Designing a minibinder against xanthine phosphoribosyltransferase

A tryptophan on a beta strand offers a broad aromatic surface to anything that settles beside it. It belongs to our target, xanthine phosphoribosyltransferase from Alphaproteobacteria, and we approach it with a helical minibinder of 72 residues. Every structure and effect here comes from a computer model's assessment of the interface, and none is measured.

Here is the target: MSELRTDVVDHHVNWLQVHQDGKSLVRKLIGKSEWKGIIAVTRGGLVPAAIIAREMEIRRIDTLCIATYDKQFIGDVNIIKKPDEAVADGGEGWLMIDDLVDTGTTMKTARDFLPKCHVATVYAKPEGIPYVDTFVHEVPQNHWVFFPWDTEPQYVAPLAESPSDAA

And here is the starting binder: ELTPLDIRSIAMAAAFMLKRGLNESLAERLLAGLEAVVSGGERYETPKDFFKANGVTEAELKAFARVMDRQR

Predicted starting complex, target first:
């Protein structure tokens, strides 16, 4: 067996931790800029963005709708919807929020049209740290982070995609 | 080109699937294919070429992409 069979460590996060870490991220972001608005990276960024928007009293919220992997292509980023208002000035004064940065693929792609936005995540893995401006916690690269909105200590398919519905 | 980052990302997702008992046949095929790349026995210009050569179906790739999409 090669090193390719790396031990994957389950890293569970509960709702209290997400809320507390979201506030910690806010404390790091207050005063860094006169924030125009928030860009939530969907879907994982939606919950952290809601916490941050509430705590920073920011009402202007847009989304970057993206799928990291398209069918038939791994490593490709599929942009479903851009935040047009933020794109217009390269993201100056916009705060982009995601739950976690792993390898940074999403952020590298976003920089092509949002070169001036501030990127913030709750968690960052070592390979993703170069692509994020602010984060709360570094987690090891071999950790699989389970956020509480995923609801189980294992991956569970969305209700719209039921593997058991194959009959 | 199948980059070192592509290799690590695919291997991580395959290891996750094996640990959880999800799509074990796919995960084993992917890991075996990556071992051939790392050992210098195979080279691929794109991740798509890698998946095709290792017998990954469109349905399997869609399922794998959802696993990969969890940790970006």
């Amino acid at each position: 067996m090669s090193e390719l069979r790396t031990d994957v460590v389950d890293h569970h996060v509960n709702w209290l931790q997400v809320h507390q870490d979201g506030k910690s991220l806010v404390r790091k972001l207050i005063g860094k800029s006169e924030w125009k608005g928030i860009i939530a990276v969907t879907r994982g960024g939606l919950v952290p963005a809601a916490i941050i928007a509430r705590e920073m009293e920011i009402r202007r919220i847009d989304t970057l709708c993206i799928a990291t992997y398209d069918k038939q292509f791994i490593g490709d980023v599929n942009i479903i919807k851009k935040p047009d208002e933020a794109v217009a000035d390269g993201g100056e004064g916009w705060l982009m929020i995601d739950d976690l940065v792993d390898t940074g693929t999403t952020m590298k792609t976003a920089r092509d049209f949002l070169p001036k936005c501030h990127v913030a995540t709750v968690y960052a893995k070592p390979e993703g740290i170069p692509y994020v401006d602010t984060f709360v916690h570094e987690v090891p690269q071999n950790h699989w982070v389970f956020f509480p909105w995923d609801t189980e200590p294992q991956y569970v398919a969305p209700l719209a995609e039921s593997p058991s519905d194959a009959a | 080109e199948l980059t070192p980052l592509d290799i690590r990302s695919i291997a991580m997702a395959a290891a996750f699937m094996l640990k959880r008992g999800l799509n074990e046949s796919l995960a084993e095929r992917l890991l075996a294919g990556l071992e051939a790349v790392v050992s210098g026995g195979e080279r691929y210009e794109t991740p798509k070429d890698f998946f095709k050569a290792n017998g990954v179906t469109e349905a399997e790739l869609k399922a794998f992409a959802r696993v990969m999409d969890r940790q970006r």

That tryptophan is Trp144, and the binder surrounds it with Met12 and Phe16 from helix 1 and several residues near the end of helix 4. Helix 2 lies along the target's Leu4 and Arg5. Each round edits the best design so far, which we call the template, and is compared with it.

We begin with Ser9 to Tyr in helix 1, and the variant is predicted to bind more weakly. The serine only grazes the target's Tyr69 and Thr103. A large ring may not fit there, but the variant cannot be placed reliably, so that remains a guess. We keep the serine.

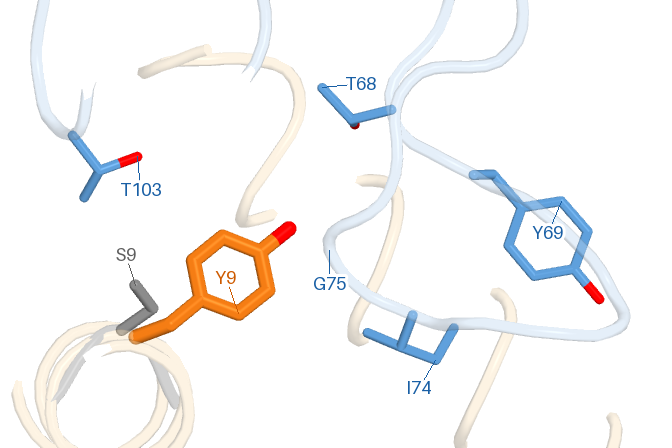
Ser9 to Tyr near target Tyr69 and Thr103, with the old side chain gray, the new one orange and target residues blue. The close-ups each come from a single predicted structure, whose polar contacts are dashed; a bond that most other predictions lack is treated as absent in the text.

Round two pairs Met12 to Phe in helix 1 with Ala65 to Ile in helix 4, and the predicted effect is positive. Phe12 meets the same target residues as the methionine, Val8, Asn142 and Trp144, while position 65 shifts from target Tyr69 to Thr68. The binder's Phe16 and Lys19 also settle against Val8, though Lys19 loses its salt bridge to target Asp10. Fuller hydrophobic packing is a plausible reason, but we cannot divide the credit. Both edits enter the template.

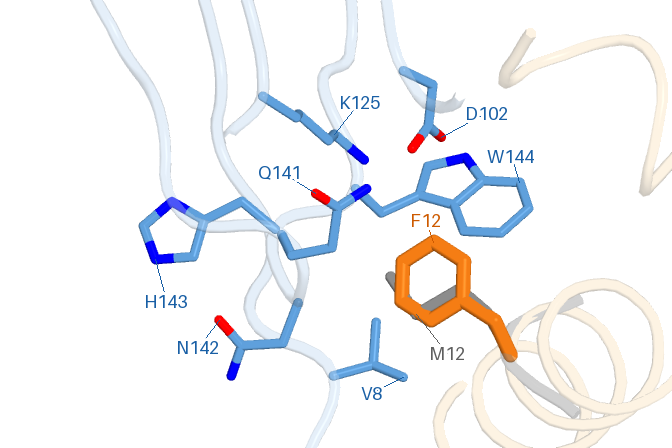
Met12 to Phe among target Val8, Asn142 and Trp144.

Next come Leu18 to Glu in helix 1 and Phe51 to Ile in helix 3, and the design is predicted to bind far more weakly. Glu18 forms a salt bridge with target Arg5, which the leucine only brushes, and neither residue at 51 holds a steady target contact in this comparison. The contacts do not explain the loss, and both edits are dropped.

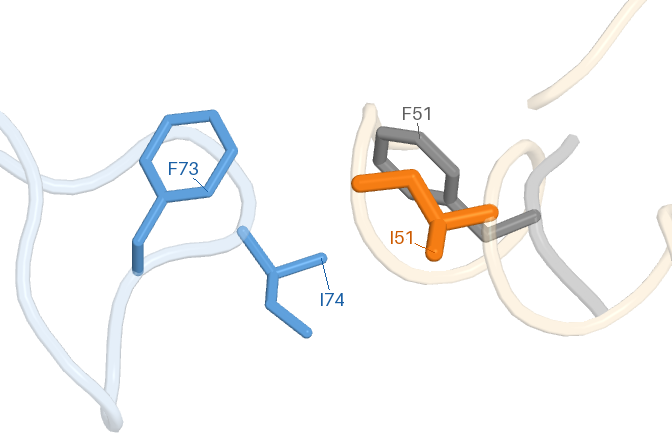
Phe51 to Ile near target Phe73 and Ile74.

Round four, Ala13 to Val in helix 1, leaves predicted binding about the same. Valine rests against target Trp144, which alanine hardly reaches, so an added contact need not bring a gain. The template keeps alanine.

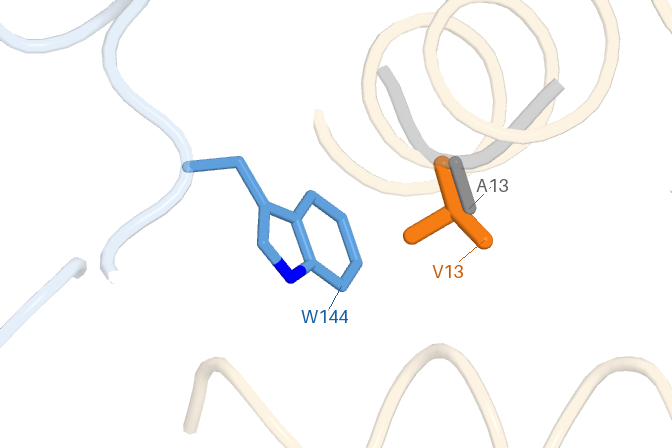
Ala13 to Val beside target Trp144.

With Asp6 to Gln in helix 1 and Arg72 to Gln at the binder's tail, the predicted effect is neutral. Position 6 goes from skimming target Ile74 to hydrogen bonding with its backbone, while position 72 gives up salt bridges to target Asp98 and Asp99. The gain and loss may cancel, and neither edit is kept.

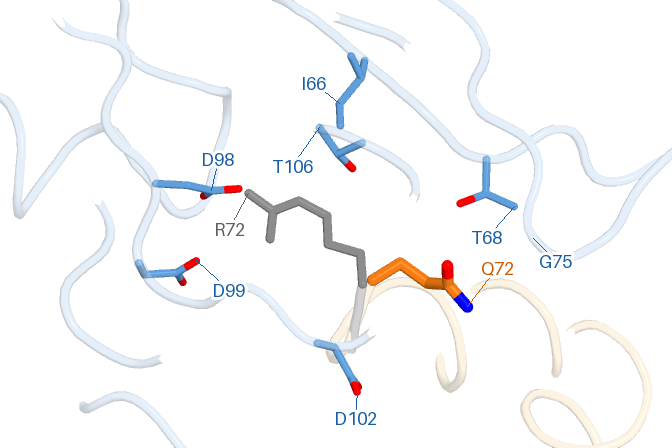
Arg72 to Gln near target Asp98, Asp99 and Asp102.

Round six changes Arg20 to His in helix 1, and the binder is predicted to bind more tightly. Arginine makes a salt bridge to target Asp10 and a hydrogen bond to the backbone of target Pro153. Histidine hydrogen bonds to Asp10 and lies against the proline, where the binder's Phe16 and Leu22 now join it. The compact ring may let this patch close up while still offering Asp10 a polar partner. His20 joins the template.

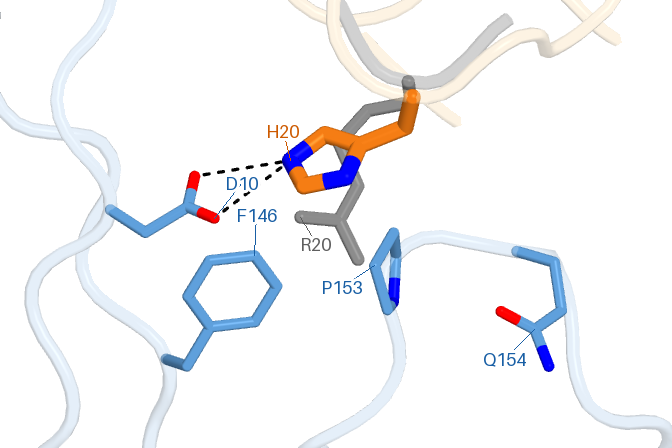
Arg20 to His with target Asp10, Phe146 and Pro153.

Leu61 to Lys, in helix 4, makes no appreciable difference to predicted binding. Leucine leans on target Phe73, whereas lysine leans on target Lys71 in the same loop. It looks like an even trade, and the leucine stays.

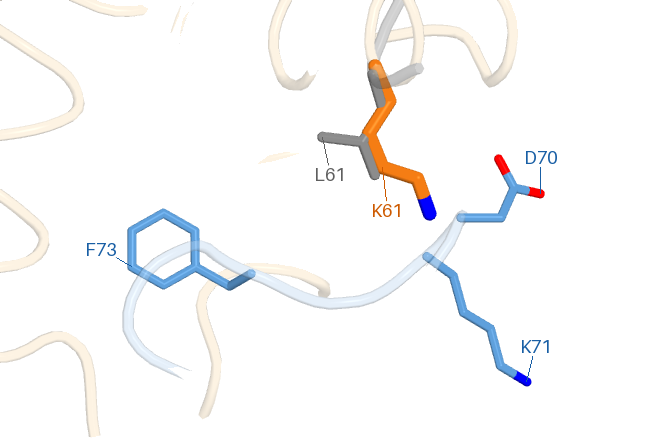
Leu61 to Lys beside target Lys71 and Phe73.

Round eight is Thr46 to Ser, in the loop before helix 3, and predicted binding is essentially unchanged. Neither side chain has a lasting contact with the target, which probably explains why the methyl group matters so little. The template stands.

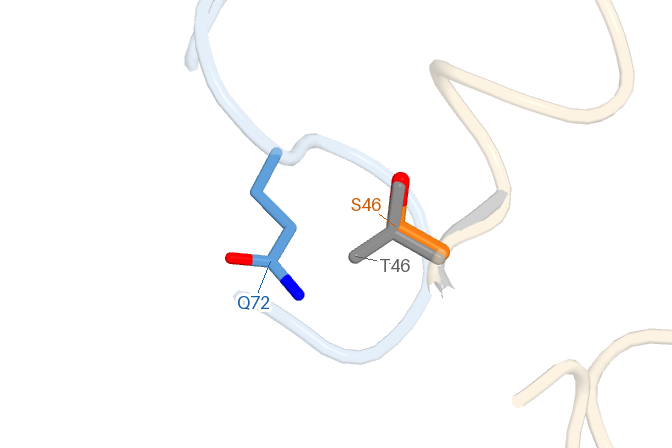
Thr46 to Ser near target Gln72.

Now take Arg8 to Val in helix 1 with Glu35 to Phe in helix 2. The predicted effect is strongly negative. In the template, Arg8 forms a salt bridge with target Glu127, and Glu35 touches target Met1. The variant sits differently altogether, with Val8 against the target's Ala50 and Ile61, and Phe35 against its Arg43, Leu46 and Trp149. Replacing two charges with greasy side chains may remove what orients the binder, though we cannot blame either edit alone. Both are discarded.

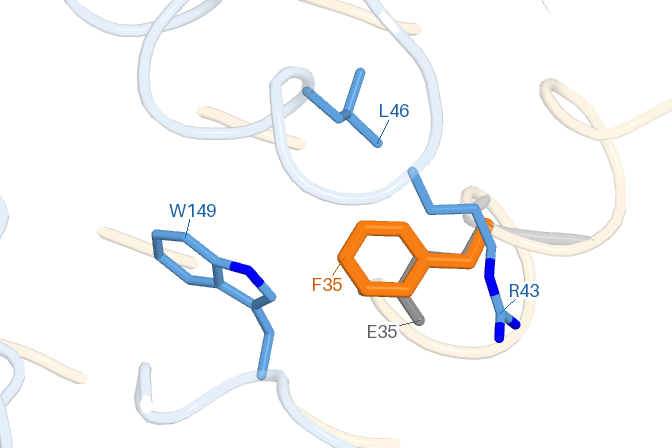
Glu35 to Phe near target Arg43, Leu46 and Trp149, with the old binder laid onto the new pose.

Round ten combines Ala13 to Phe with Glu35 to Phe, and this design is predicted to bind much more weakly. The original residues graze target Trp144 and touch target Met1, respectively, but the variant has no trustworthy placement from which to read new contacts. Phe35 is suspect, having appeared in two large losses, yet neither tests it alone. We keep the template.

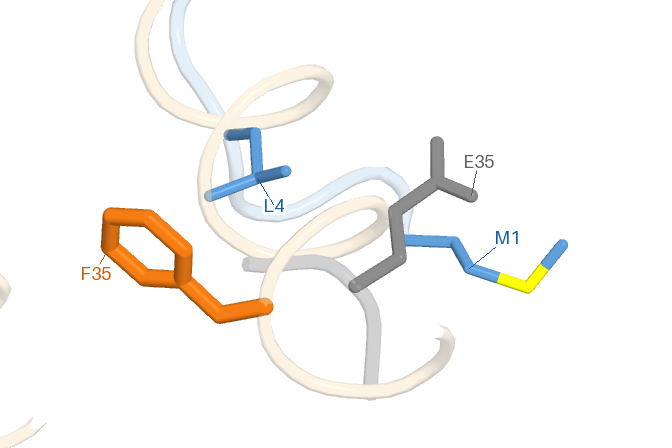
Glu35 to Phe near target Met1 and Leu4, with the variant laid onto the template's pose.

In round eleven, Leu5 to Val in helix 1 comes with Arg72 to Gln, and the result is predicted to bind more tightly. Valine preserves the leucine's contact with target Thr103. Position 72 loses its salt bridge to target Asp98 and makes a backbone-to-backbone hydrogen bond with target Asp102, while the binder's Glu35 gains a salt bridge to target Arg5. Since Gln72 also belongs to the neutral pair in round five, the benefit could come from the valine or from the combination. Both edits are carried forward.

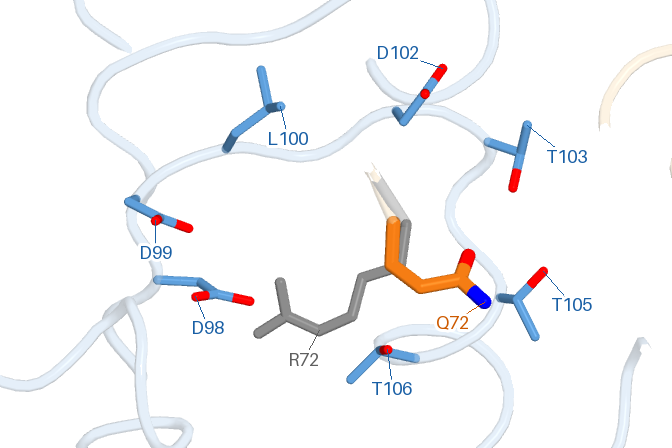
Arg72 to Gln with target Asp98, Asp102 and Thr103.

For Lys19 to Ile in helix 1, together with Ile65 to Gln, the predicted effect is large and negative. Lys19 lies against target Val8 and hydrogen bonds to its backbone, something an isoleucine side chain cannot do. Ile65 rests on target Thr68, where a polar glutamine may fit less well. Either could matter, but the modelled complex is too uncertain to tell us, and neither edit survives.

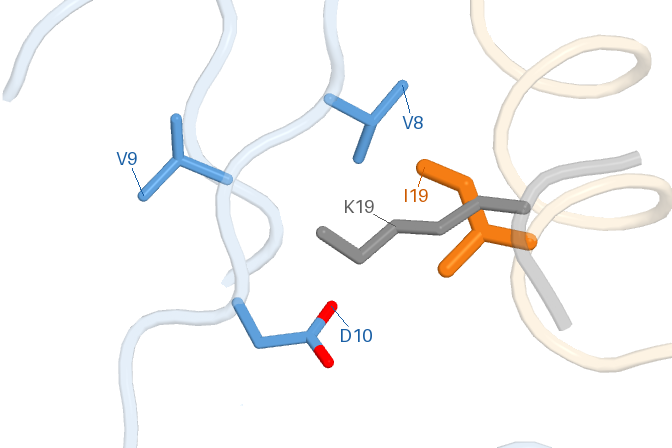
Lys19 to Ile near target Val8, Val9 and Asp10, with the variant laid onto the template's pose.

Round thirteen brings Phe12 to Tyr and, in helix 2, Glu28 to Arg. The variant is predicted to bind more weakly. Tyr12 keeps the target's Val8 and Asn142 and reaches its Arg5 and Gln141, but leaves Trp144. Reversing the charge at 28 removes a salt bridge to Arg5, and the binder's Leu31 loses hold of target Leu4 and Arg5. Both the aromatic contact and the charge pair are plausible causes, and the template stays as it is.

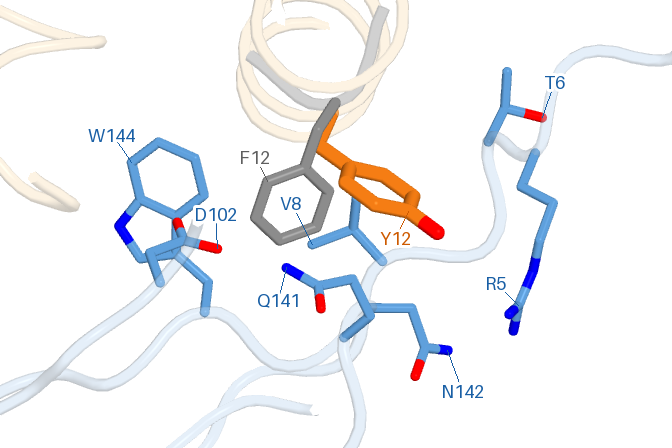
Phe12 to Tyr among target Arg5, Val8, Asn142 and Trp144.

Changing Val38 to Arg in helix 2 leaves predicted binding roughly level. Arginine retains the valine's contact with target Leu4, touches target Met1 and hydrogen bonds to the backbone of target Ser2. However, the salt bridge from binder Glu35 to target Arg5 disappears, perhaps offsetting those gains. We stay with valine.

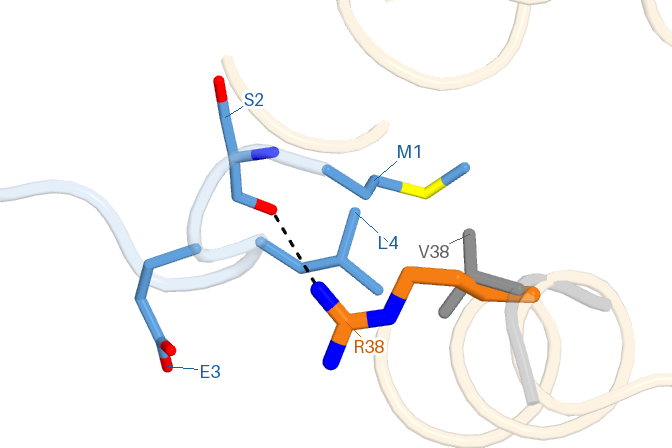
Val38 to Arg beside target Met1, Ser2 and Leu4.

Round fifteen makes His20 to Lys and Glu28 to Lys, with a sharply negative predicted effect. Lys20 forms a salt bridge with target Asp10, but the packing around target Pro153 is lost, including that of binder Phe16 and Leu22. Lys28 cannot replace the glutamate as a partner for the positively charged target Arg5. This fits our earlier readings of both positions without separating them, and both edits are set aside.

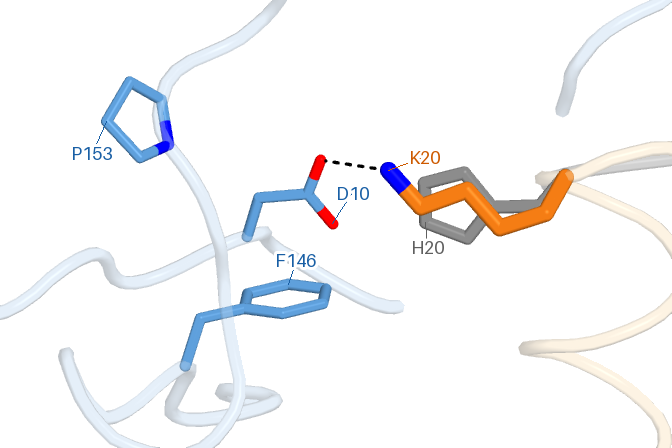
His20 to Lys with target Asp10, Phe146 and Pro153.

With Val5 to Asn, the predicted effect is negligible. Valine sits against target Thr103, while asparagine only skims that residue and the target's Lys108 and Glu127. Hydrophobic contact here therefore seems dispensable, but with no gain the template keeps valine.

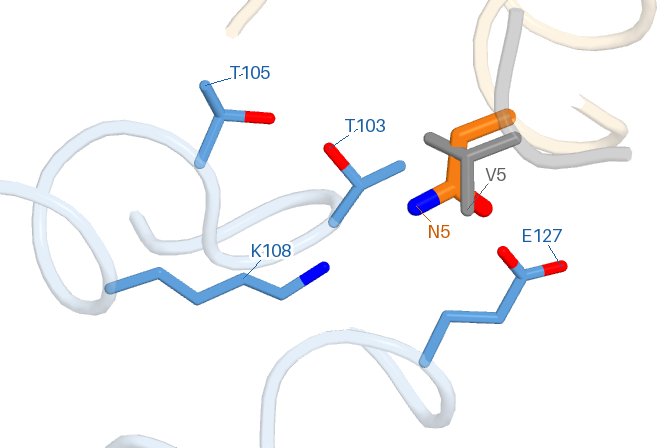
Val5 to Asn near target Thr103, Lys108 and Glu127.

The best design overall is the template from round eleven: ELTPVDIRSIAFAAAFMLKHGLNESLAERLLAGLEAVVSGGERYETPKDFFKANGVTEAELKAFIRVMDRQQ

It carries Leu5 to Val, Met12 to Phe, Arg20 to His, Ala65 to Ile and Arg72 to Gln. Its interface is modelled with confidence, and it is predicted to bind far more tightly than the starting binder.

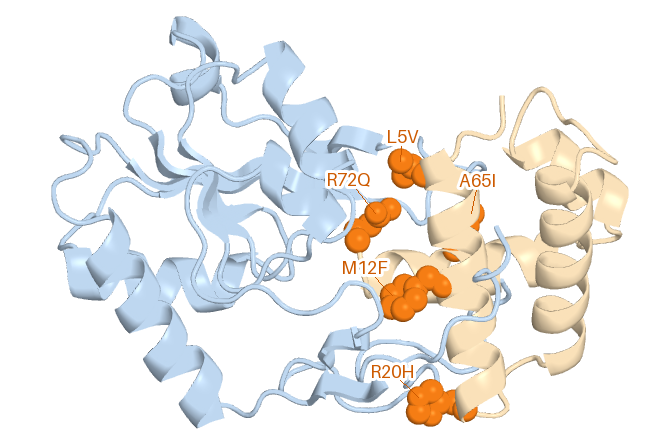
The whole final complex, with the target pale blue, the binder pale orange and side chains that differ from the start as orange spheres.

So what does this target want? The predictions favor phenylalanines at binder positions 12 and 16, covering the target's Val8 and Trp144, and a compact polar ring at 20, between its Asp10 and Pro153. That histidine is the only gain traced to a single edit. The favored design also offers acidic residues at 28 and 35 to target Arg5, an arginine at 8 to target Glu127, a lysine at 19 to the backbone of target Val8, and a hydrophobic side chain at 65 to target Thr68, although the evidence for these comes from paired edits. At the tail, binder Gln71 and Gln72 hydrogen bond to the target's backbone.

The predictions argue against tyrosine at 9 and, less directly, against positive charge at 28 and phenylalanine at 35. They are indifferent to the edits tried at 38, 46 and 61. They also give no reason to chase an extra contact or salt bridge at the expense of the packing around the target's Trp144 and Pro153.